# Mutating a nanobody against a Bacteroidota N-acetyltransferase

The target is an N-acetyltransferase from Bacteroidota, or possibly one domain of it. Its site combines a helical surface, carrying acidic and hydrophobic side chains, with aromatic strand residues and neighbouring loops.

Target: MASINYRSEVLSSDPDTIERLIRSSGFFYENEIPVARSLAEETLQQGEKSGYKFIFAEQDGKTVGYAAYGFVDGTDATYDLYWIAVDDSLRGKGIGKGILLKLIQSLKEENARHLIAETSSLKKYDPTRNFYLKTGFVQQAVLPDFYRLGDDKIFFVLKLNSLTPANS

Starting nanobody: EVQLVESGGGLVQTGGSLRLSCTASGSNFSLYEFGWYRQVPGTQYELVAGIDRYDVTEYEDSVKGRFTISRDNAKNTLYLQMNSLKPEDTGMYYCAGIKLGRSEGSWGQGTQVTVSS

Predicted structure:
């Protein structure tokens, strides 16, 4: 099995790669693609000043999955996970979990406190909610009928660092 | 870092129409959700219409059916079409936007709308 390598730098080809991954996954709408591309495009233009960060998973020189995340302005080390997407042909092989674990490792090195993910309460998103729960996120809040009647916004929070008494 | 400039305000009679424009520069327009706000001096700002990054819109009850918010990301421009104007619509109109990941919005300078009876 070919190994998975990770990179954080954004390449000029990545807006197109992001479009392919998001469309392939089947969980995102077409109107999300311009926004997801724009995060990478802005990062190509502005570097770190964009405030957006990325993890790309590569296998055999091909980008097979990615995550986009960023610092939540006005907080003490809280980050949002904007997108996590894996090539549809490689779903169920642990690539999404691998990307998330790499992202968590990077955030822990930066002393991040929280990683937040948001998703819909609709049944279509059961796999997404289960993915977050199985990777250590905890449901912390629900905004009822946020998107429309019967379609809630659900907040998942992963706590990255906590005060742990060393000798308690 | 995004700079917002409104235009299209003016004096109009009751029942008339105006189209407000808000042009953005200095950042990628697609990353923003926007709103049009209005204020009569000495009062609080009132959200008139909002549009998110995915073109989902919302309207204050008093303007539904009369006002339409839209955006053109290719032109970096936000619009507010205002029809069937009433004197109660008089005020300073501001566009405001918030970029994905930010906690505070950016505001334009405003454009005056005056509806005479």
């Amino acid at each position: 099995m070919a190994s998975i390598n990770y990179r954080s730098e954004v390449l000029s080809s990545d807006p197109d790669t992001i479009e392919r991954l998001i469309r392939s996954s089947g969980f995102f709408y077409e109107n999300e693609i311009p926004v997801a591309r724009s995060l990478a495009e802005e990062t190509l233009q502005q570097g770190e000043k964009s405030g957006y960060k990325f993890i790309f998973a590569e296998q055999d020189g091909k980008t097979v999955g990615y995550a986009a995340y960023g610092f939540v302005d006005g907080t003490d080390a809280t980050y949002d996970l904007y997108w996590i997407a894996v090539d549809d042909s490689l779903r169920g092989k642990g690539i999404g979990k691998g990307i998330l674990l790499k992202l968590i490792q990077s955030l822990k090195e930066e002393n991040a406190r929280h990683l937040i993910a948001e998703t819909s309460s609709l049944k279509k998103y059961d796999p997404t909610r289960n993915f977050y729960l199985k990777t250590g996120f905890v449901q912390q809040a629900v905004l009822p009928d946020f998107y429309r009647l019967g379609d809630d916004k659900i907040f998942f929070v992963l706590k990255l660092n906590s005060l742990t008494p060393a000798n308690s | 870092e995004v700079q917002l400039v409104e235009s299209g305000g003016g004096l109009v009679q009751t029942g008339g129409s105006l189209r407000l424009s808000c042009t953005a520069s200095g950042s990628n327009f697609s990353l923003y959700e926007f709103g049009w706000y209005r204020q009569v001096p000495g009062t609080q700002y009132e959200l008139v219409a909002g549009i998110d990054r995915y073109d989902v819109t919302e309207y204050e009850d008093s303007v539904k059916g009369r006002f339409t918010i839209s955006r053109d990301n290719a032109k970096n421009t936000l619009y507010l079409q205002m029809n069937s104007l009433k004197p109660e619509d008089t005020g300073m109109y501001y566009c405001a936007g918030i970029k994905l990941g930010r906690s505070e919005g950016s505001w334009g300078q405003g454009t005056q709308v005056t509806v005479s009876s």

Every structure and outcome here is predicted, and no binding has been measured. Numbering runs sequentially along each chain, without an antibody scheme. Each candidate mutates the template, the best nanobody so far.

## p.Leu100Trp/p.Ser103Gln

Problem: Is p.Leu100Trp/p.Ser103Gln predicted to hold the target more firmly than the template does?

Solution: No, far less firmly. In the template's CDR3, Leu100 packs against target Leu39 and Tyr82, while Ser103 hydrogen-bonds to target Asp73. The candidate has no reliable pose, and either mutation could be responsible.

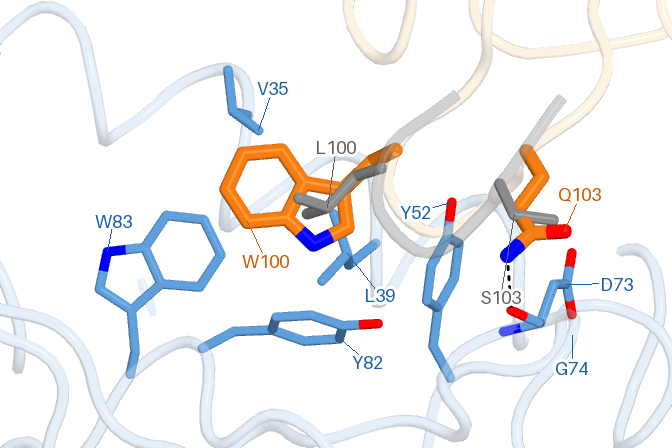
The p.Leu100Trp/p.Ser103Gln sites near target Leu39, Asp73 and Tyr82, with old side chains gray, new ones orange and target residues blue. These views use one predicted model apiece and draw its polar contacts as dashes; only those that persist from model to model count as bonds in the text.

## p.Tyr54Leu

Problem: Evaluate p.Tyr54Leu: better, worse or equivalent predicted binder?

Solution: About equivalent. At this CDR2 position, leucine keeps the backbone hydrogen bond to target Asn31 and the packing on Asn31 and Glu32, losing only Val35. The ring seems dispensable, but the template stays.

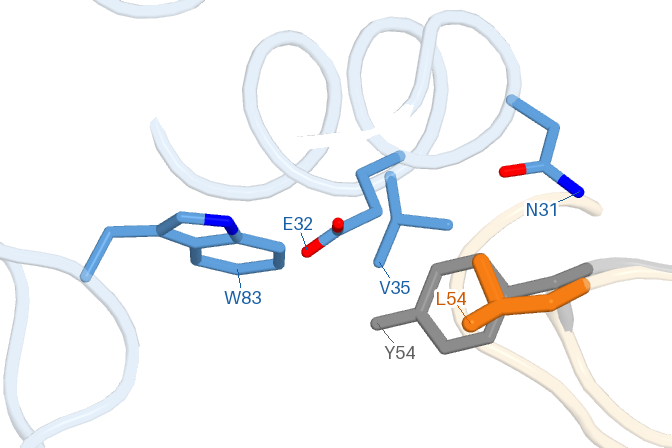
Binder p.Tyr54Leu beside target Asn31, Glu32 and Val35.

## p.Tyr54Phe/p.Arg102Tyr

Problem: How does p.Tyr54Phe/p.Arg102Tyr affect the modelled bound state?

Solution: It is greatly destabilised, with no dependable pose. Since binder position 54 tolerates leucine, suspicion falls on losing CDR3 Arg102, a positive charge that grazes target Asp73. Neither mutation is tested alone.

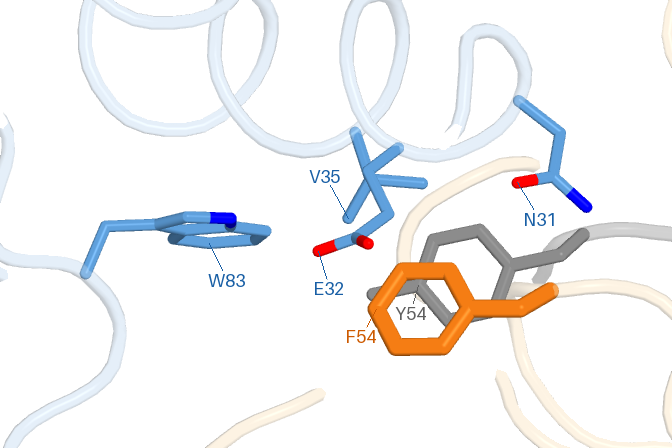
Binder p.Tyr54Phe near target Asn31, Glu32 and Val35.

## p.Leu100Gly

Problem: Is p.Leu100Gly a stronger predicted binder than the template?

Solution: No, much weaker, and its placement is uncertain. Glycine removes the side chain covering target Leu39 and Tyr82 and loosens the backbone that bonds to target Tyr52. Hydrophobic packing here probably anchors CDR3.

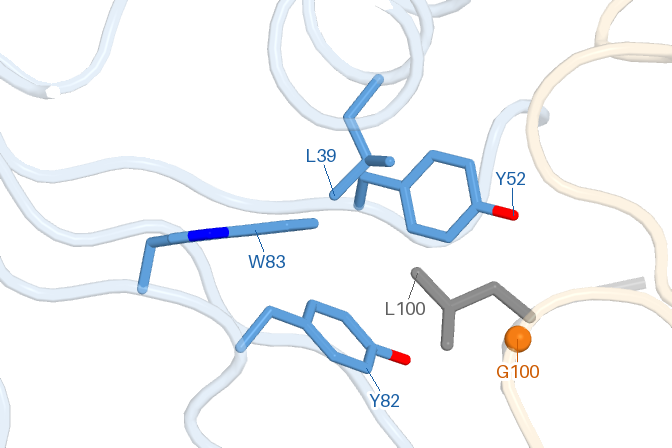
Binder p.Leu100Gly, overlaid on the template's pose, near target Leu39, Tyr52 and Tyr82.

## p.Leu31Arg/p.Leu100Arg

Problem: Up, down or flat: where does p.Leu31Arg/p.Leu100Arg send predicted binding?

Solution: Sharply down, without a credible pose. CDR1 Leu31 normally rests on target Ser38, Leu39, Glu42 and Tyr52. Both binder leucines thus meet target Leu39, where burying charges is plausibly costly.

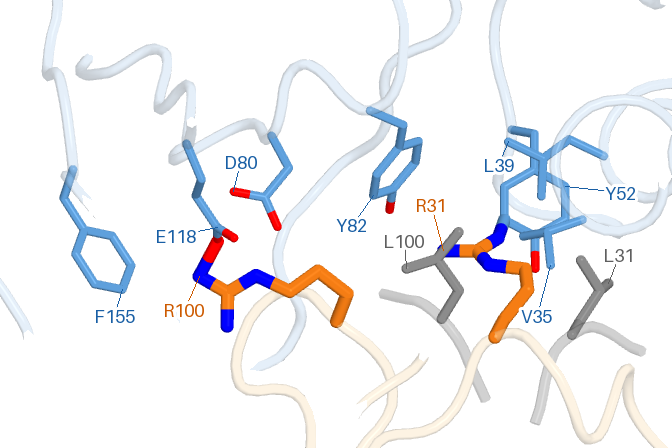
Binder p.Leu31Arg/p.Leu100Arg near target Val35, Leu39, Tyr52 and Tyr82.

## p.Leu31Glu/p.Leu100Tyr

Problem: Would you call p.Leu31Glu/p.Leu100Tyr a predicted gain or loss for binding?

Solution: Seemingly a heavy loss, with no convincing pose. Replacing the same leucines could put a negative charge beside target Glu42 and a hydroxyl into hydrophobic surroundings. Their effects cannot be separated.

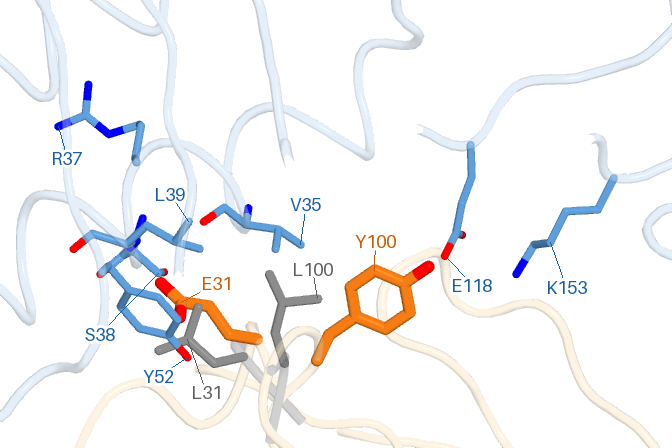
Binder p.Leu31Glu/p.Leu100Tyr, overlaid on the template's pose, near target Ser38, Leu39 and Tyr52.

## p.Gly101Pro

Problem: I'm curious: is p.Gly101Pro expected to grip the target more firmly?

Solution: No, far less firmly, and no pose is trustworthy. The template's Gly101 makes a backbone-to-backbone hydrogen bond with target Asp73. Proline lacks an amide hydrogen and restricts the chain, so it may distort CDR3.

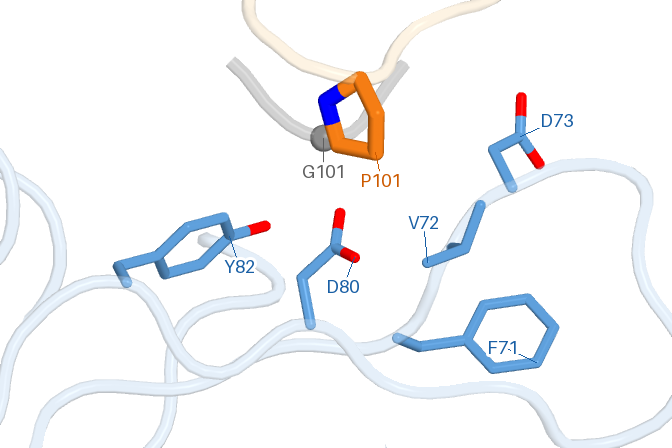
Binder p.Gly101Pro, overlaid on the template's pose, near target Phe71, Asp73 and Tyr82.

## p.Gly101Arg

Problem: Evaluate p.Gly101Arg: better, worse or equivalent in predicted binding?

Solution: Much worse, with no settled pose. Arginine keeps the amide hydrogen, so glycine's advantage near target Asp73 may lie in its small size or flexibility.

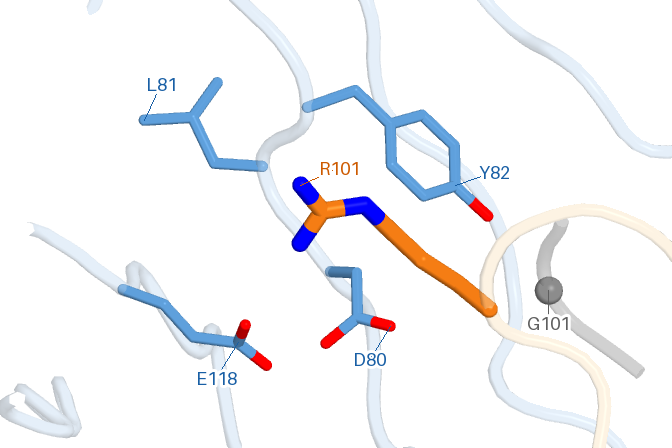
Binder p.Gly101Arg near target Asp80, Tyr82 and Glu118.

## p.Leu100Ile/p.Gly101Pro

Problem: How would you characterise the impact of p.Leu100Ile/p.Gly101Pro on the predicted complex?

Solution: It is severely destabilised and cannot be reliably placed. Proline alone already does this, so we learn little about whether isoleucine can take over the packing on target Leu39 and Tyr82.

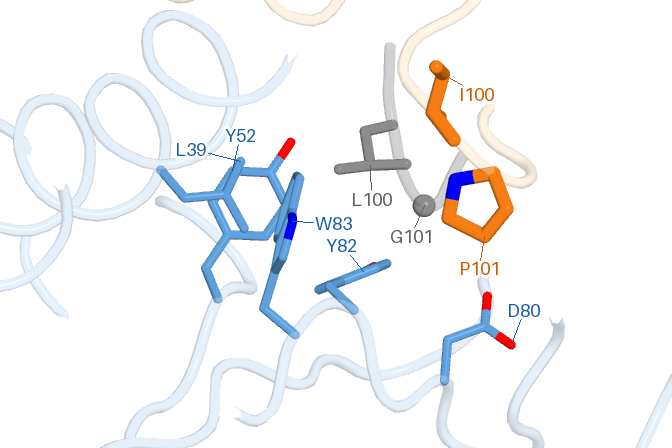
Binder p.Leu100Ile/p.Gly101Pro, overlaid on the template's pose, near target Leu39, Tyr52 and Tyr82.

## p.Ser103Arg

Problem: Is p.Ser103Arg predicted to bind more strongly?

Solution: No, about equally. Arginine trades serine's contacts with target Asp73 for a hydrogen bond to the backbone of target Gly74. Binder Glu1 also no longer sits near the like charge of target Glu42. With no net benefit, the template stays.

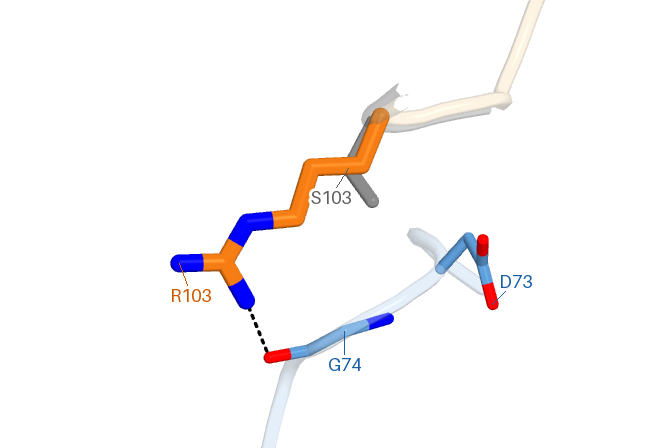
Binder p.Ser103Arg beside target Asp73 and Gly74.

## p.Asn28Ile/p.Ser30Asn

Problem: Up, down or flat: what does p.Asn28Ile/p.Ser30Asn do to computed binding?

Solution: Up, and this becomes the template. In CDR1, Asn28 hydrogen-bonds to target Ser38, which Ser30 only brushes. After mutation, Asn30 supplies that bond, while Ile28 keeps the backbone bond to target Glu42 and packs on Glu41, Glu42 and Gln45. Such polar residues have carbon stems that a hydrophobic side chain can lean on. Binder Gly26 also gains a backbone bond to target Gln46. The credit belongs to the pair.

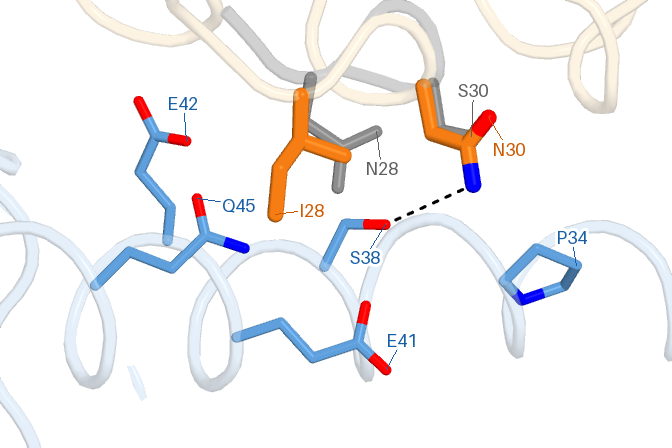
Binder p.Asn28Ile/p.Ser30Asn beside target Ser38, Glu41, Glu42 and Gln45.

## p.Leu100Phe

Problem: In your view, is p.Leu100Phe a gain or a loss for predicted binding?

Solution: Seemingly a gain, and it is carried forward. Phenylalanine keeps leucine's contacts with target Leu39, Tyr52 and Tyr82 and also reaches Val35 and Trp83. Its flat, nonpolar ring probably covers this patch more fully. Binder Gly101 loses its bond to target Asp73, while binder Arg102 gains one to the backbone of target Phe71.

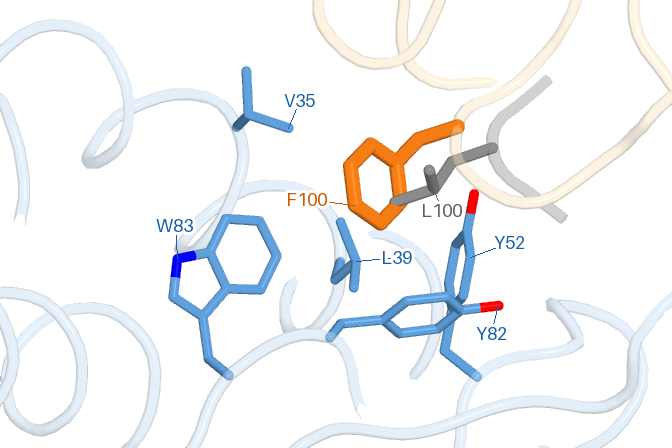
Binder p.Leu100Phe among target Val35, Leu39, Tyr52, Tyr82 and Trp83.

## p.Leu31Asp

Problem: Would you expect p.Leu31Asp to bind more firmly than the current template?

Solution: No, far less firmly, and no clear pose emerges. Aspartate probably both forfeits the packing on target Leu39 and Tyr52 and repels Glu42. This time, a charge at binder position 31 does the damage alone.

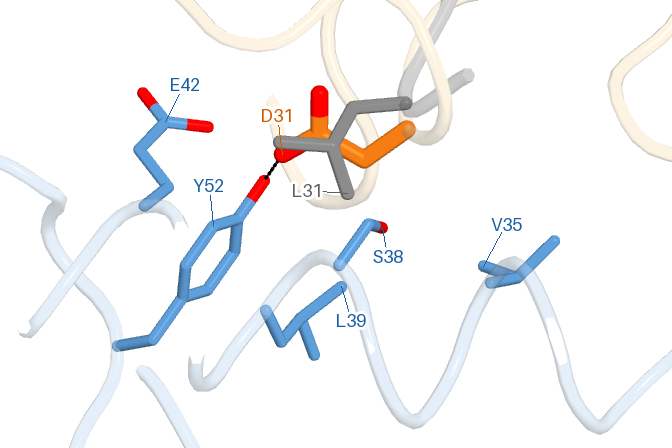
Binder p.Leu31Asp near target Leu39, Glu42 and Tyr52.

## p.Ile28Arg

Problem: Evaluate p.Ile28Arg: better, worse or equivalent modelled binder?

Solution: Far worse. The pose shifts, and arginine leaves target Glu41, Glu42 and Gln45 to skim Ser50, Gly51 and Tyr52. Binder Leu31 loses target Tyr52, and binder Lys99 and Arg102 lose hydrogen bonds to the target backbone. Nearby glutamates apparently do not guarantee a home for a positive charge.

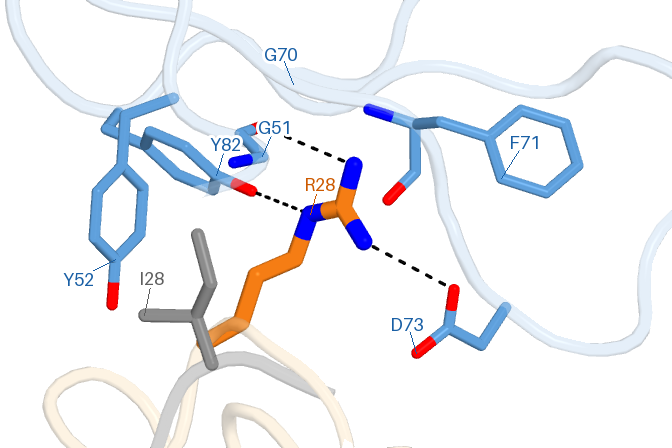
Binder p.Ile28Arg, with the template overlaid on the new pose, near target Gly51, Tyr52 and Phe71.

## p.Arg53Leu/p.Phe100Leu

Problem: What does p.Arg53Leu/p.Phe100Leu do to the modelled bound state?

Solution: It is destabilised. CDR2 position 53 packs on target Val35 either way, but Leu100 gives up target Val35, Leu39 and Trp83. Binder Gly101 and Ser103 regain contacts with target Asp73, without making up the difference. The reversion likely explains the loss, since it undoes a gain seen in isolation.

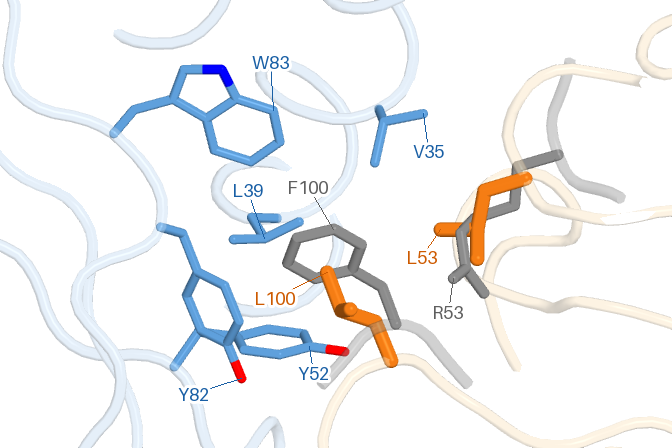
Binder p.Arg53Leu/p.Phe100Leu near target Val35, Leu39, Tyr82 and Trp83.

## p.Ser27Gly/p.Gly101His

Problem: Is p.Ser27Gly/p.Gly101His a stronger predicted binder than the template?

Solution: No, weaker. His101 hydrogen-bonds to target Asp80 and packs on Tyr82, which glycine hardly touches. However, CDR1 Gly27 loses serine's hydrogen bond to target Glu42, and binder Ile28 and Lys99 lose contacts there too. The new interactions seem not to repay those losses, though neither mutation is isolated.

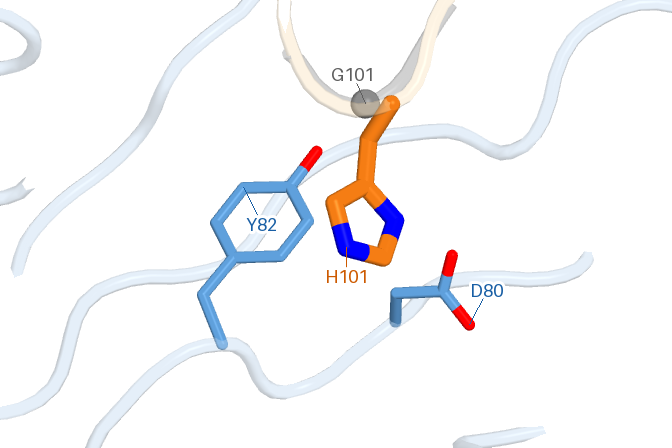
Binder p.Gly101His beside target Asp80 and Tyr82.

## p.Gly101Phe

Problem: Up, down or flat: how does p.Gly101Phe affect predicted binding?

Solution: Steeply down, with no reliable pose. Glycine makes only glancing contact with target Phe71 and Tyr82, so lost contacts cannot explain this. Bulk or reduced flexibility may disturb the loop.

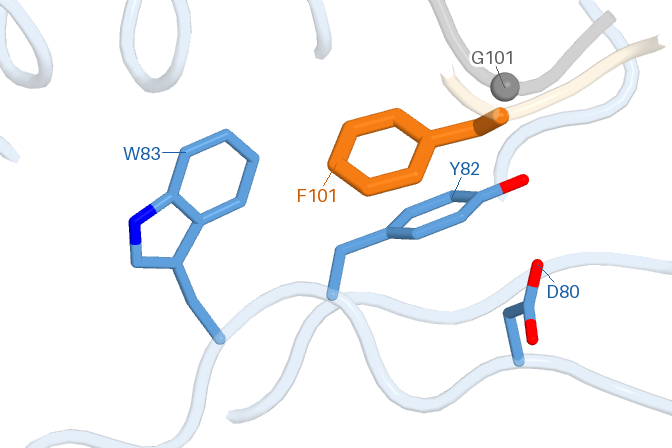
Binder p.Gly101Phe near target Asp80, Tyr82 and Trp83.

## What the target wants

The best design carries p.Asn28Ile/p.Ser30Asn/p.Leu100Phe. It is predicted to bind far better than the starting nanobody, with moderate confidence in its interface.

Final nanobody: EVQLVESGGGLVQTGGSLRLSCTASGSIFNLYEFGWYRQVPGTQYELVAGIDRYDVTEYEDSVKGRFTISRDNAKNTLYLQMNSLKPEDTGMYYCAGIKFGRSEGSWGQGTQVTVSS

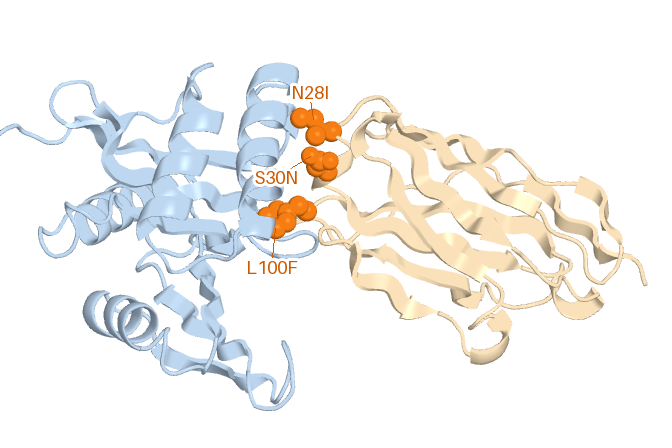
The final complex, with the target pale blue, the binder pale orange and mutated side chains as orange spheres.

The predictions favor hydrophobic side chains at the binder's core contacts: Phe100 against target Val35, Leu39, Tyr82 and Trp83, and Leu31 against target Leu39 and Tyr52. They also favor Ile28 along the target helix, introduced together with Asn30, although the latter's bond to target Ser38 is not evident in the final model.

Around this core, the favored design holds target Glu42 through a hydrogen bond from binder Ser27 and a salt bridge from binder Lys99, while binder Arg102 pairs with target Asp73. Binder positions 54 and 103 each tolerate a substitution. The predictions argue against charge at binder position 31, arginine at 28, stripping the side chain from 100, and replacing Gly101, where every candidate tried fares worse.